# Substitutions in an antibody Fv designed against a DNA methyltransferase

The target was methylated-DNA--protein-cysteine methyltransferase from Actinomycetes bacterium, possibly a single domain of it.

Target sequence: MAKALIDTPIGALTVIANDVGVCRVWFGDLNENATGTAVADAHLETALTQLREYFDGERTSFDVTIDRSGRAGFRGEVLDALETVSFGQTTTYGDLAARAGRPKAARAVGSAMATNPIAIIVPCHRVLPTGGGVGQFGGGVPAKEWLLRREGSLD

Starting Fv, numbered sequentially along each chain: VH: EVQLVESGGGLVQPGGSLRLSCAASGFTFSSLGIHWVRQAPGKGLEWIGEIYPNGGLSNVHEKFKDRFTISVDKAKNSAYLQMNSLRAEDTAVYYCTRQESLYEFAQWLDVWGQGTLVTVSS VL: DIQLTQSPSSLSASVGDRVTITCRASESLDEVSPNILQWYQQKPGKAPKLLIYAEDELESGVPSRFSGSGSGTDFTLTISSLQPEDFATYYCQQNNNRWTFGQGTKLEIK

Predicted structure:
């Protein structure tokens, strides 16, 4: 696995890639061992470049190979549906549950969001409650608000 | 052994300033938030705001944004509440508390300090 | 902000009684997260103590006589058989957007 830490306006992010693709983007310094390969290093470098471009305002979509292993059952279907929510768009927990084939499973969508290993690239920040505000986020509400404002989805 | 300890409370005149500290022991600040909550004498709990040590981003309720600022010093494992332009209605016990979570949205305040009293009086 | 209104504001009860305290949210909580509602106990001069998180999950060390239930806008804390140590003030809390507390329910011995 290859690992890097990048500084962003929402704090440090840890980015991890394996030979399949990017497998982790998460908030803070994740204390994980990394012994890169040439393939994993290439996936990591592509992700770092595109994440920097995203935070600089120059990129609105990611062309990054990600590792989707571990996507099984409804959680997997939620994460797959989440990838279809484009830059500048938002959805709700209920709507995402419906897209994933279980329209009454909002709690299970919340569980899937909490276990999304690849934040930002798999855009969990685009899922909002219907009751106003931005809801909660693994990186904290201020980070979610920052991402949504960057995307034009929050004034 | 997990503890939060507030300090810095005391008597202050209206219009004054005070800085409260929240020192953590038995755990290190993580990516989850540290919160400030106050309670005026005989009144209920009122959320002031939160800070996320990663990135140092804070979210302070609009009621307090003009006068209160939350900060963190990760090296000291401590969070701070800076209070300016204090008024009599700011008299309260001030708690810091730790956010914990099960899921992205299932979050709660599991560790509370004992509180520090701020009295704003002439 | 989502407002939480507790009922009653205060009540008196005897040891052994079954007590229910309600919390009504100004907006449904189901869409965000089923049951993003917590309950806290506070005794005079002490910090609040978490009792129930995620609507119905008991915090470690909390007696099984405490239970939570509810959905949408209406949530309930139940104490099945009051004990002397249960006389306290109880708060509900939600965290959909900004963290808000109910105004509290004071439970007194009678």
């Amino acid at each position: 696995m290859a690992k890097a830490l990048i500084d962003t306006p929402i704090g440090a992010l840890t980015v991890i890639a394996n030979d399949v693709g990017v497998c982790r983007v998460w908030f803070g310094d994740l204390n994980e061992n990394a012994t890169g390969t040439a393939v994993a290093d290439a996936h990591l470098e592509t992700a770092l470049t595109q994440l920097r471009e995203y935070f600089d305002g120059e990129r609105t979509s990611f062309d990054v190979t990600i590792d989707r292993s571990g996507r099984a059952g409804f959680r997997g279907e939620v994460l797959d549906a989440l990838e279809t929510v484009s830059f500048g768009q938002t959805t709700t927990y209920g709507d995402l549950a419906a897209r994933a084939g279980r329209p009454k499973a909002a709690r299970a969508v919340g569980s899937a969001m909490a276990t999304n290993p690849i934040a930002i690239i798999v855009p969990c920040h685009r899922v909002l409650p219907t009751g106003g505000g931005v809801g909660q986020f693994g990186g904290g509400v201020p980070a979610k608000e920052w991402l949504l404002r960057r995307e034009g989805s929050l004034d | 052994e997990v503890q939060l300890v507030e300090s810095g409370g005391g008597l202050v005149q209206p219009g004054g300033s005070l800085r409260l500290s929240c020192a953590a022991s038995g755990f290190t600040f993580s990516s989850l938030g540290i919160h400030w909550v106050r309670q005026a004498p005989g009144k209920g709990l009122e959320w002031i705001g939160e800070i996320y040590p990663n990135g140092g981003l804070s979210n302070v309720h609009e009621k307090f944004k003009d006068r209160f600022t939350i900060s963190v010093d990760k090296a000291k494992n401590s969070a701070y509440l800076q209070m300016n332009s204090l008024r009599a209605e700011d008299t309260a016990v001030y708690y810091c508390t730790r956010q914990e979570s099960l899921y992205e949205f299932a979050q709660w305040l599991d560790v509370w300090g004992q509180g520090t009293l701020v009295t704003v009086s002439s | 902000d989502i407002q939480l209104t507790q009922s009653p504001s205060s009540l008196s009860a005897s040891v052994g009684d079954r007590v229910t305290i309600t919390c009504r949210a100004s907006e449904s909580l189901d869409e965000v997260s089923p049951n993003i509602l917590q309950w806290y106990q506070q005794k005079p001069g002490k910090a609040p103590k978490l009792l129930i998180y995620a609507e119905d999950e008991l915090e470690s060390g909390v007696p099984s006589r405490f239970s939570g239930s509810g959905s949408g806008t209406d949530f309930t804390l139940t104490i099945s058989s009051l004990q002397p140590e249960d006389f306290a003030t109880y708060y509900c809390q939600q965290n959909n957007n900004r963290w808000t507390f109910g105004q509290g329910t004071k439970l007194e011995i009678k």

All structures and binding effects described here are predictions, and none were measured.

1. The first candidate combined VH G55S and E104M, and it ranked better than the starting Fv. In CDR-H3, E104 had rested against target A114 and F137. Methionine reached W26, A114, N116, A119 and C124, while its backbone hydrogen-bonded to A114 and G138. This largely nonpolar pocket probably suits a flexible, uncharged chain better than a carboxylate. In CDR-H2, S55 firmed up a faint contact with target I10. The effects were not separated, and both substitutions entered the working design.

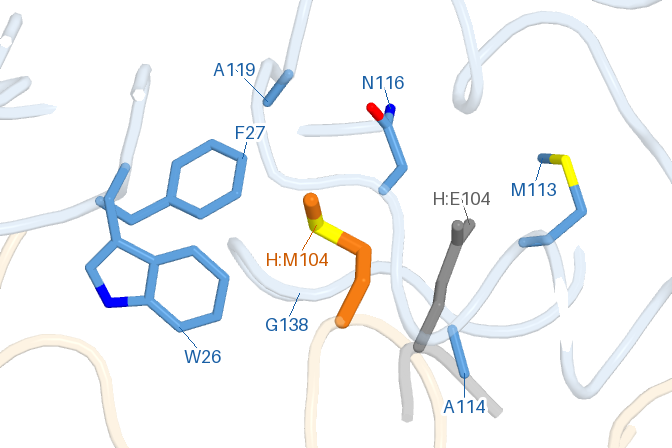
VH E104M near target W26, A114, N116 and A119, with the old binder laid onto the new pose, the old side chain gray, the new one orange and target residues blue. Throughout, dashed lines are the polar contacts of just the one model drawn; the description keeps to bonds found in a majority of the models.

2. VH E50D with VL E55L was predicted to be harmful. In CDR-L2, E55 had formed a salt bridge with target R107, which leucine cannot replace. In CDR-H2, the shorter D50 gave up only marginal contact with target V141 and P142. The lost charge pair seemed the likelier cause, and neither substitution was kept.

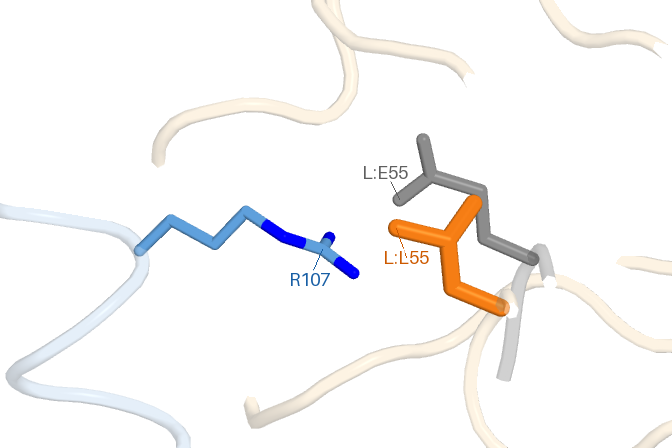
VL E55L beside target R107.

3. VH M104F, VL I36V and VL N97I together ranked worse than the working design. F104 lay against target M113, A114 and Q136 through G138, without methionine's backbone hydrogen bonds or its reach to W26, A119 and C124. A rigid ring may fit that pocket poorly. The VL positions had little or no target contact before or after, though their share of the loss was unknown.

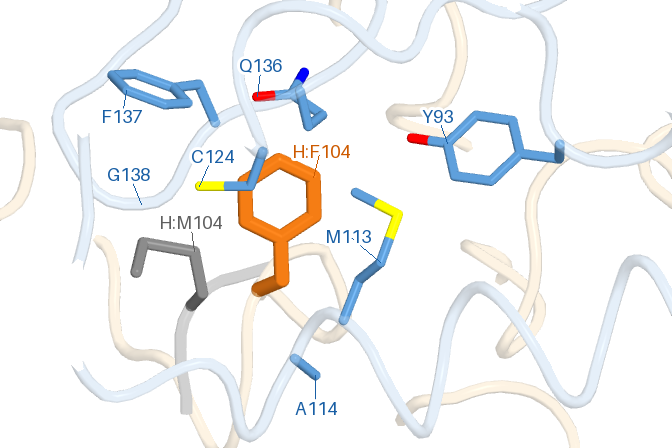
VH M104F with target M113, A114, C124, F137 and G138.

4. VH Y52F and S55G, both in CDR-H2, were predicted to be harmless but no improvement. Phenylalanine covered target G139, G140 and P142 as tyrosine had, suggesting that the hydroxyl was dispensable. Returning to glycine loosened the contact with target I10 at no evident cost, which hinted that M104 had supplied most of the first candidate's gain. The working design kept Y52 and S55.

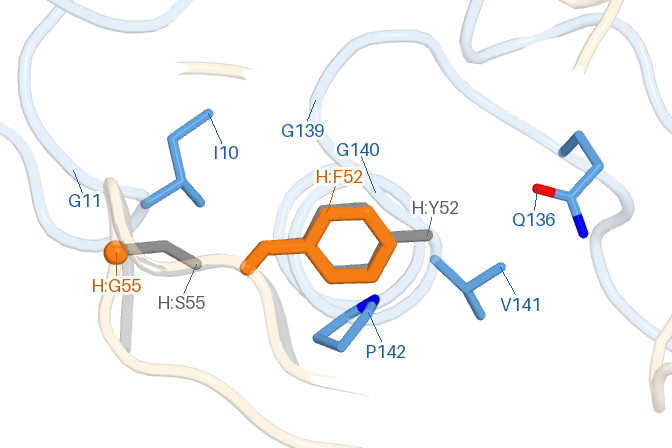
VH Y52F and S55G near target I10, G139, G140 and P142.

5. With VH Y52V alone, the Fv was expected to be a much weaker binder. Valine still met target P142 but no longer reached G139 or G140. Glycines leave their backbone exposed, offering a flat surface that a ring can cover and a short, branched side chain apparently could not. Y52 stayed.

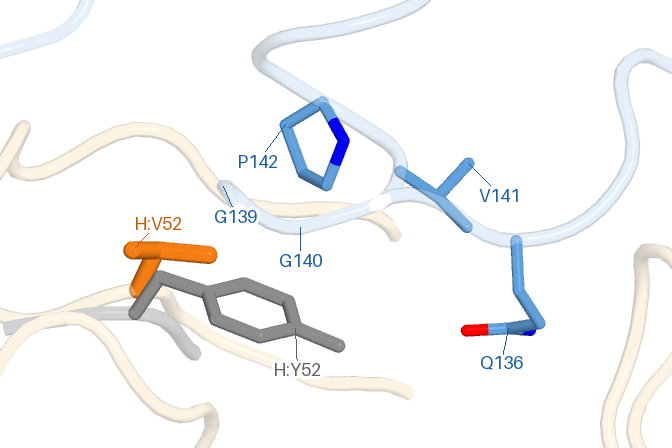
VH Y52V opposite target G139, G140 and P142.

6. VH Y52F and L57P, joined by VL D30L, were predicted to destabilize the complex. P57 retained contact with target P142, but F52 now touched only the neighboring glycines. In CDR-L1, a backbone hydrogen bond from position 30 to target R107 disappeared. Since Y52F had been tolerated earlier, suspicion fell on the proline's constraint on CDR-H2 or the altered VL loop. The candidate was set aside.

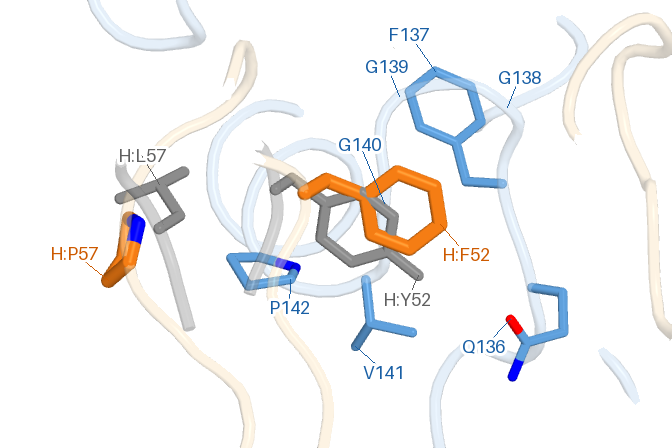
VH Y52F and L57P alongside target G139, G140 and P142.

7. A candidate carrying VH N59M, VH Q107Y and VL W99L ranked about level with the working design. In CDR-H2, M59 added target V141 to the existing P142 contact. In CDR-H3, Y107 lost glutamine's hydrogen bond to the target F137 backbone, and M104 lost its backbone bonds too. L99, in CDR-L3, gave up a faint touch on target Q136. Gains and losses may have canceled, and nothing was carried forward.

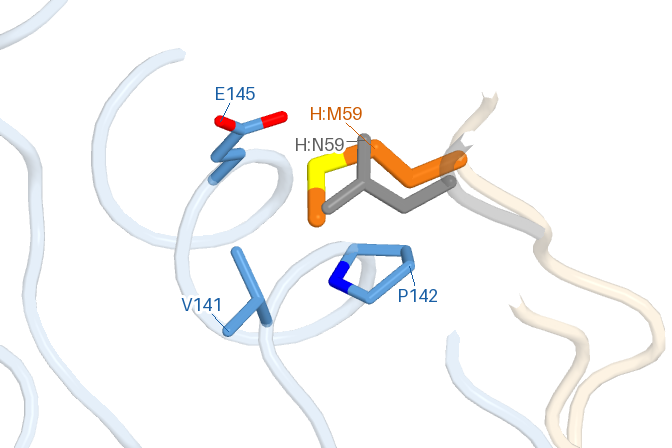
VH N59M near target V141, P142 and E145.

8. The combination of VH S58L, VL E31I and VL E55P ranked far worse. Proline removed the salt bridge to target R107 and may also have distorted CDR-L2. In CDR-L1, I31 kept only Y93 among the target residues that glutamate had brushed, while VH position 58 remained at the fringe of target P142. The broken charge pair echoed candidate 2, although it could not be blamed alone.

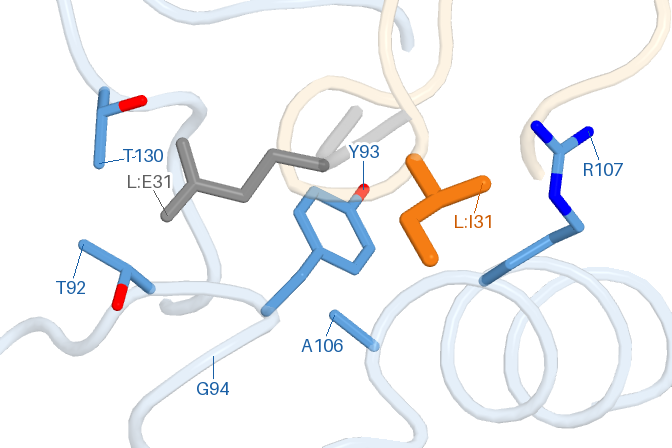
VL E31I with target T92, Y93, G94, A106 and T130.

9. The single substitution VH F105N was predicted to stabilize the complex. This CDR-H3 phenylalanine had lain against target M113, A114, C124, Q136 and F137. Asparagine kept the A114 contact and hydrogen-bonded to Y93 and to the backbone of G110 and A114. A small amide satisfying these polar groups was apparently worth more than the ring's broad contact. N105 joined the working design.

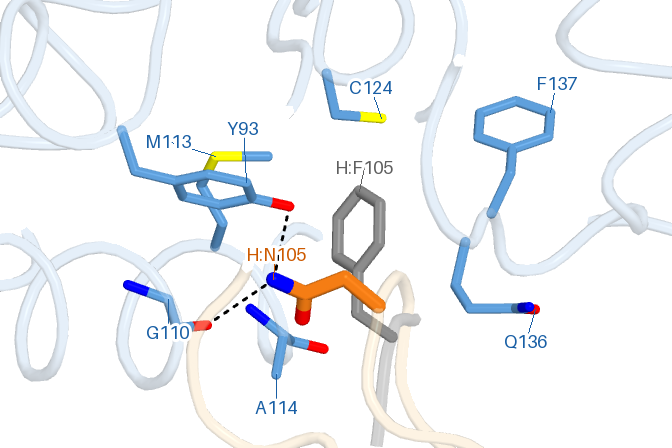
VH F105N among target Y93, G110, M113 and A114.

10. VH S31P plus S55I was predicted to be very harmful. In CDR-H1, P31 pressed more closely on target F27, and I55 extended from target I10 to P142 and A143. VH N54, however, lost its packing against target A12. The added contacts did not explain the drop; crowding or backbone strain may have been responsible. Both serines stayed.

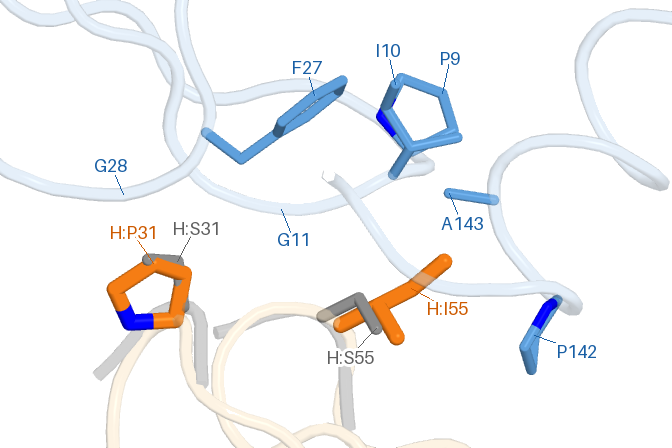
VH S55I and S31P near target I10, F27, P142 and A143.

11. VH S55Y, VH M104F and VL E31Y gave a candidate that ranked far below the working design. No reliable pose emerged, so its contacts could not be read. The replaced residues had touched target I10, filled the pocket beside W26 and made a backbone hydrogen bond to T130, respectively. The added bulk may have been too much, consistent with earlier candidates that enlarged VH 55 or 104.

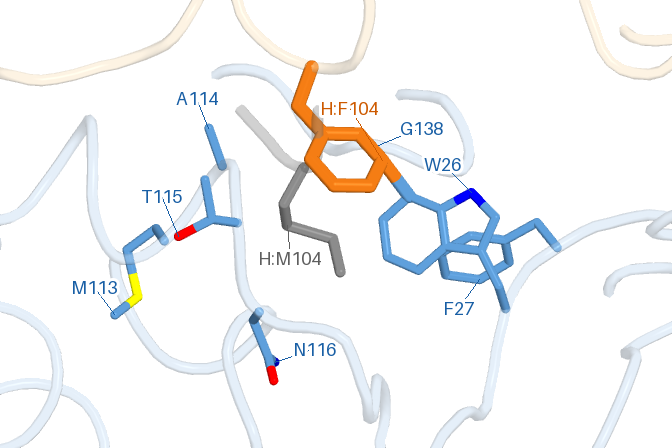
VH M104F with target W26, F27, A114 and G138.

12. VH E50V, VH N54L and VL D30G were expected to make a far weaker binder. Here too the binding arrangement was uncertain. In CDR-H2, N54 had sat against target G11 and A12 and hydrogen-bonded to the A12 backbone, which a leucine side chain cannot do. E50 and D30 had only grazed the target, but could have supported their loops. All were left as they had been.

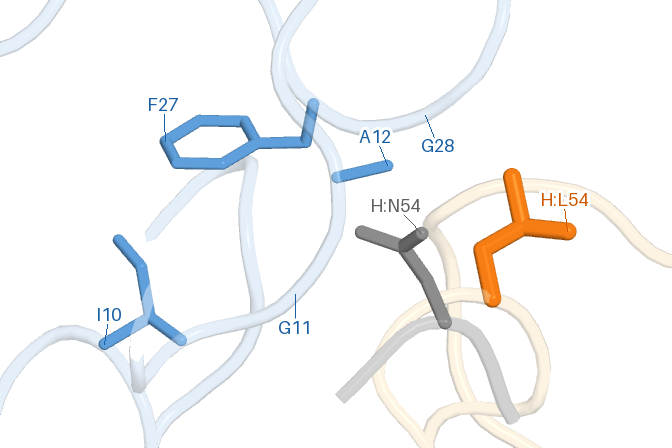
VH N54L beside target I10, G11 and A12.

13. VH Y103S with VL E55D and N96D left the ranking essentially unchanged. The shorter D55 preserved the salt bridge to target R107, suggesting that charge mattered more than length. In CDR-L3, D96 met target P129 as asparagine had. In CDR-H3, S103 gave up tyrosine's firm contact with target A114, so that ring appeared expendable. The working design was retained.

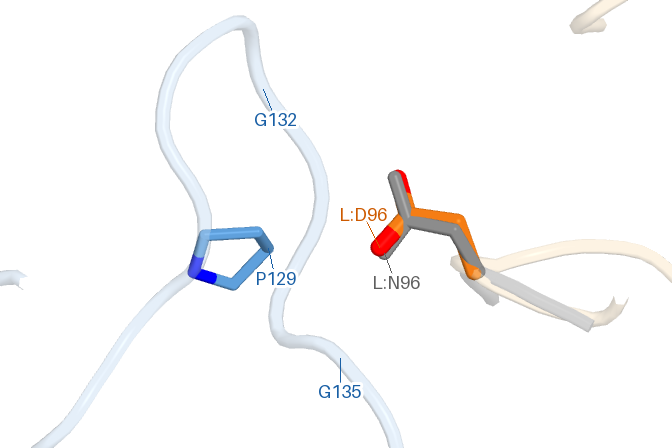
VL N96D near target P129, G132 and G135.

14. VH L102G, Y103G and A106F, all in CDR-H3, were predicted to be helpful. The glycines made only light target contacts, and F106 just reached target A114. M104 and N105 stayed engaged, while some VL contacts were lost. The contacts did not explain the gain, though glycine may have let the loop settle more comfortably around those anchors. The whole set entered the working design.

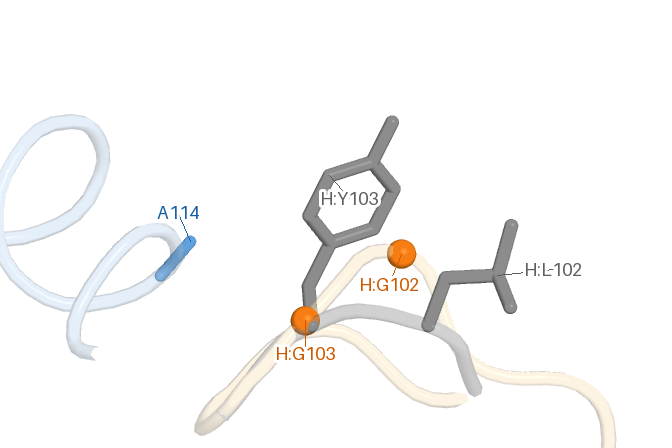
VH Y103G and L102G next to target A114.

15. Pairing VH M104S with VL N95D was predicted to destabilize the complex severely. Serine hydrogen-bonded to the target M113 backbone but abandoned methionine's packing against W26, F27, A114, A119, C124 and F137. In CDR-L3, D95 kept the backbone hydrogen bond to target Q136 but lost close packing there. The vacated pocket was the likeliest cause, and the candidate was dropped.

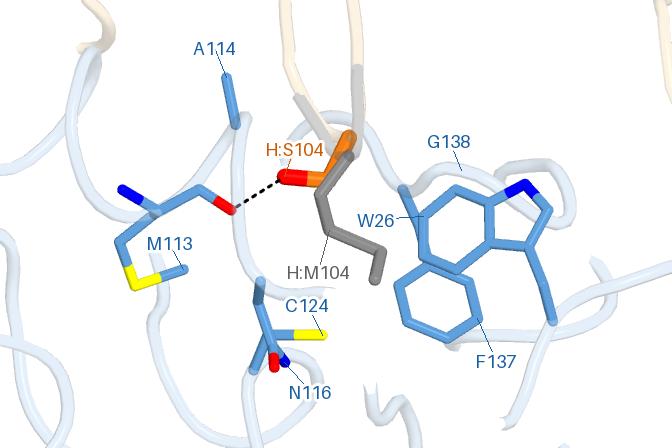
VH M104S with target W26, M113, C124, F137 and G138.

Candidate 14 was the best overall. It carried VH G55S, L102G, Y103G, E104M, F105N and A106F with an unchanged VL, ranked far better than the start, and had a confidently modelled interface.

Final Fv: VH: EVQLVESGGGLVQPGGSLRLSCAASGFTFSSLGIHWVRQAPGKGLEWIGEIYPNSGLSNVHEKFKDRFTISVDKAKNSAYLQMNSLRAEDTAVYYCTRQESGGMNFQWLDVWGQGTLVTVSS VL: DIQLTQSPSSLSASVGDRVTITCRASESLDEVSPNILQWYQQKPGKAPKLLIYAEDELESGVPSRFSGSGSGTDFTLTISSLQPEDFATYYCQQNNNRWTFGQGTKLEIK

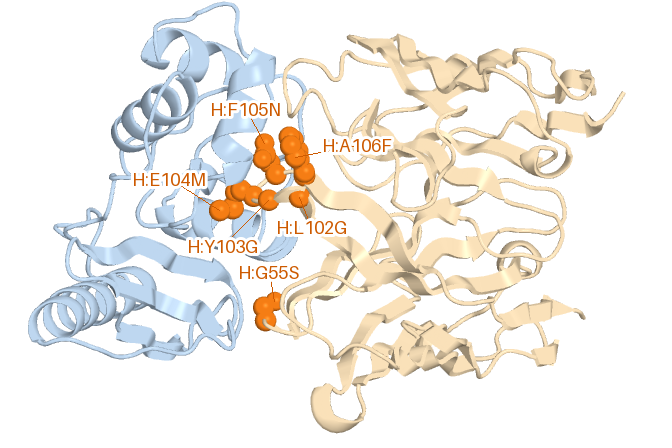
The whole final complex, with the target pale blue, the binder pale orange and side chains that differ from the start shown as orange spheres.

For this target, the predictions favor an interface centered on CDR-H3: a flexible hydrophobic methionine at VH 104 in the pocket lined by target W26, A119 and C124, and a hydrogen-bonding asparagine at VH 105 facing the G110 and A114 backbone. Glycines at VH 102 and 103 with phenylalanine at 106 were favored as a set. In CDR-H2, the predictions favor an aromatic ring at VH 52 over target G140 and P142, asparagine at 54 for the A12 backbone, and a small residue at 55. VL 55 appears to need an acid to pair with target R107.

The clearest thing to avoid is trading the VH 52 ring for a small aliphatic side chain. On less direct evidence, from combined substitutions, the predictions also disfavor a charged, tiny or aromatic residue at VH 104, bulk at VH 55, loss of the VH 54 amide or the VL 55 charge, and new prolines in the binding loops.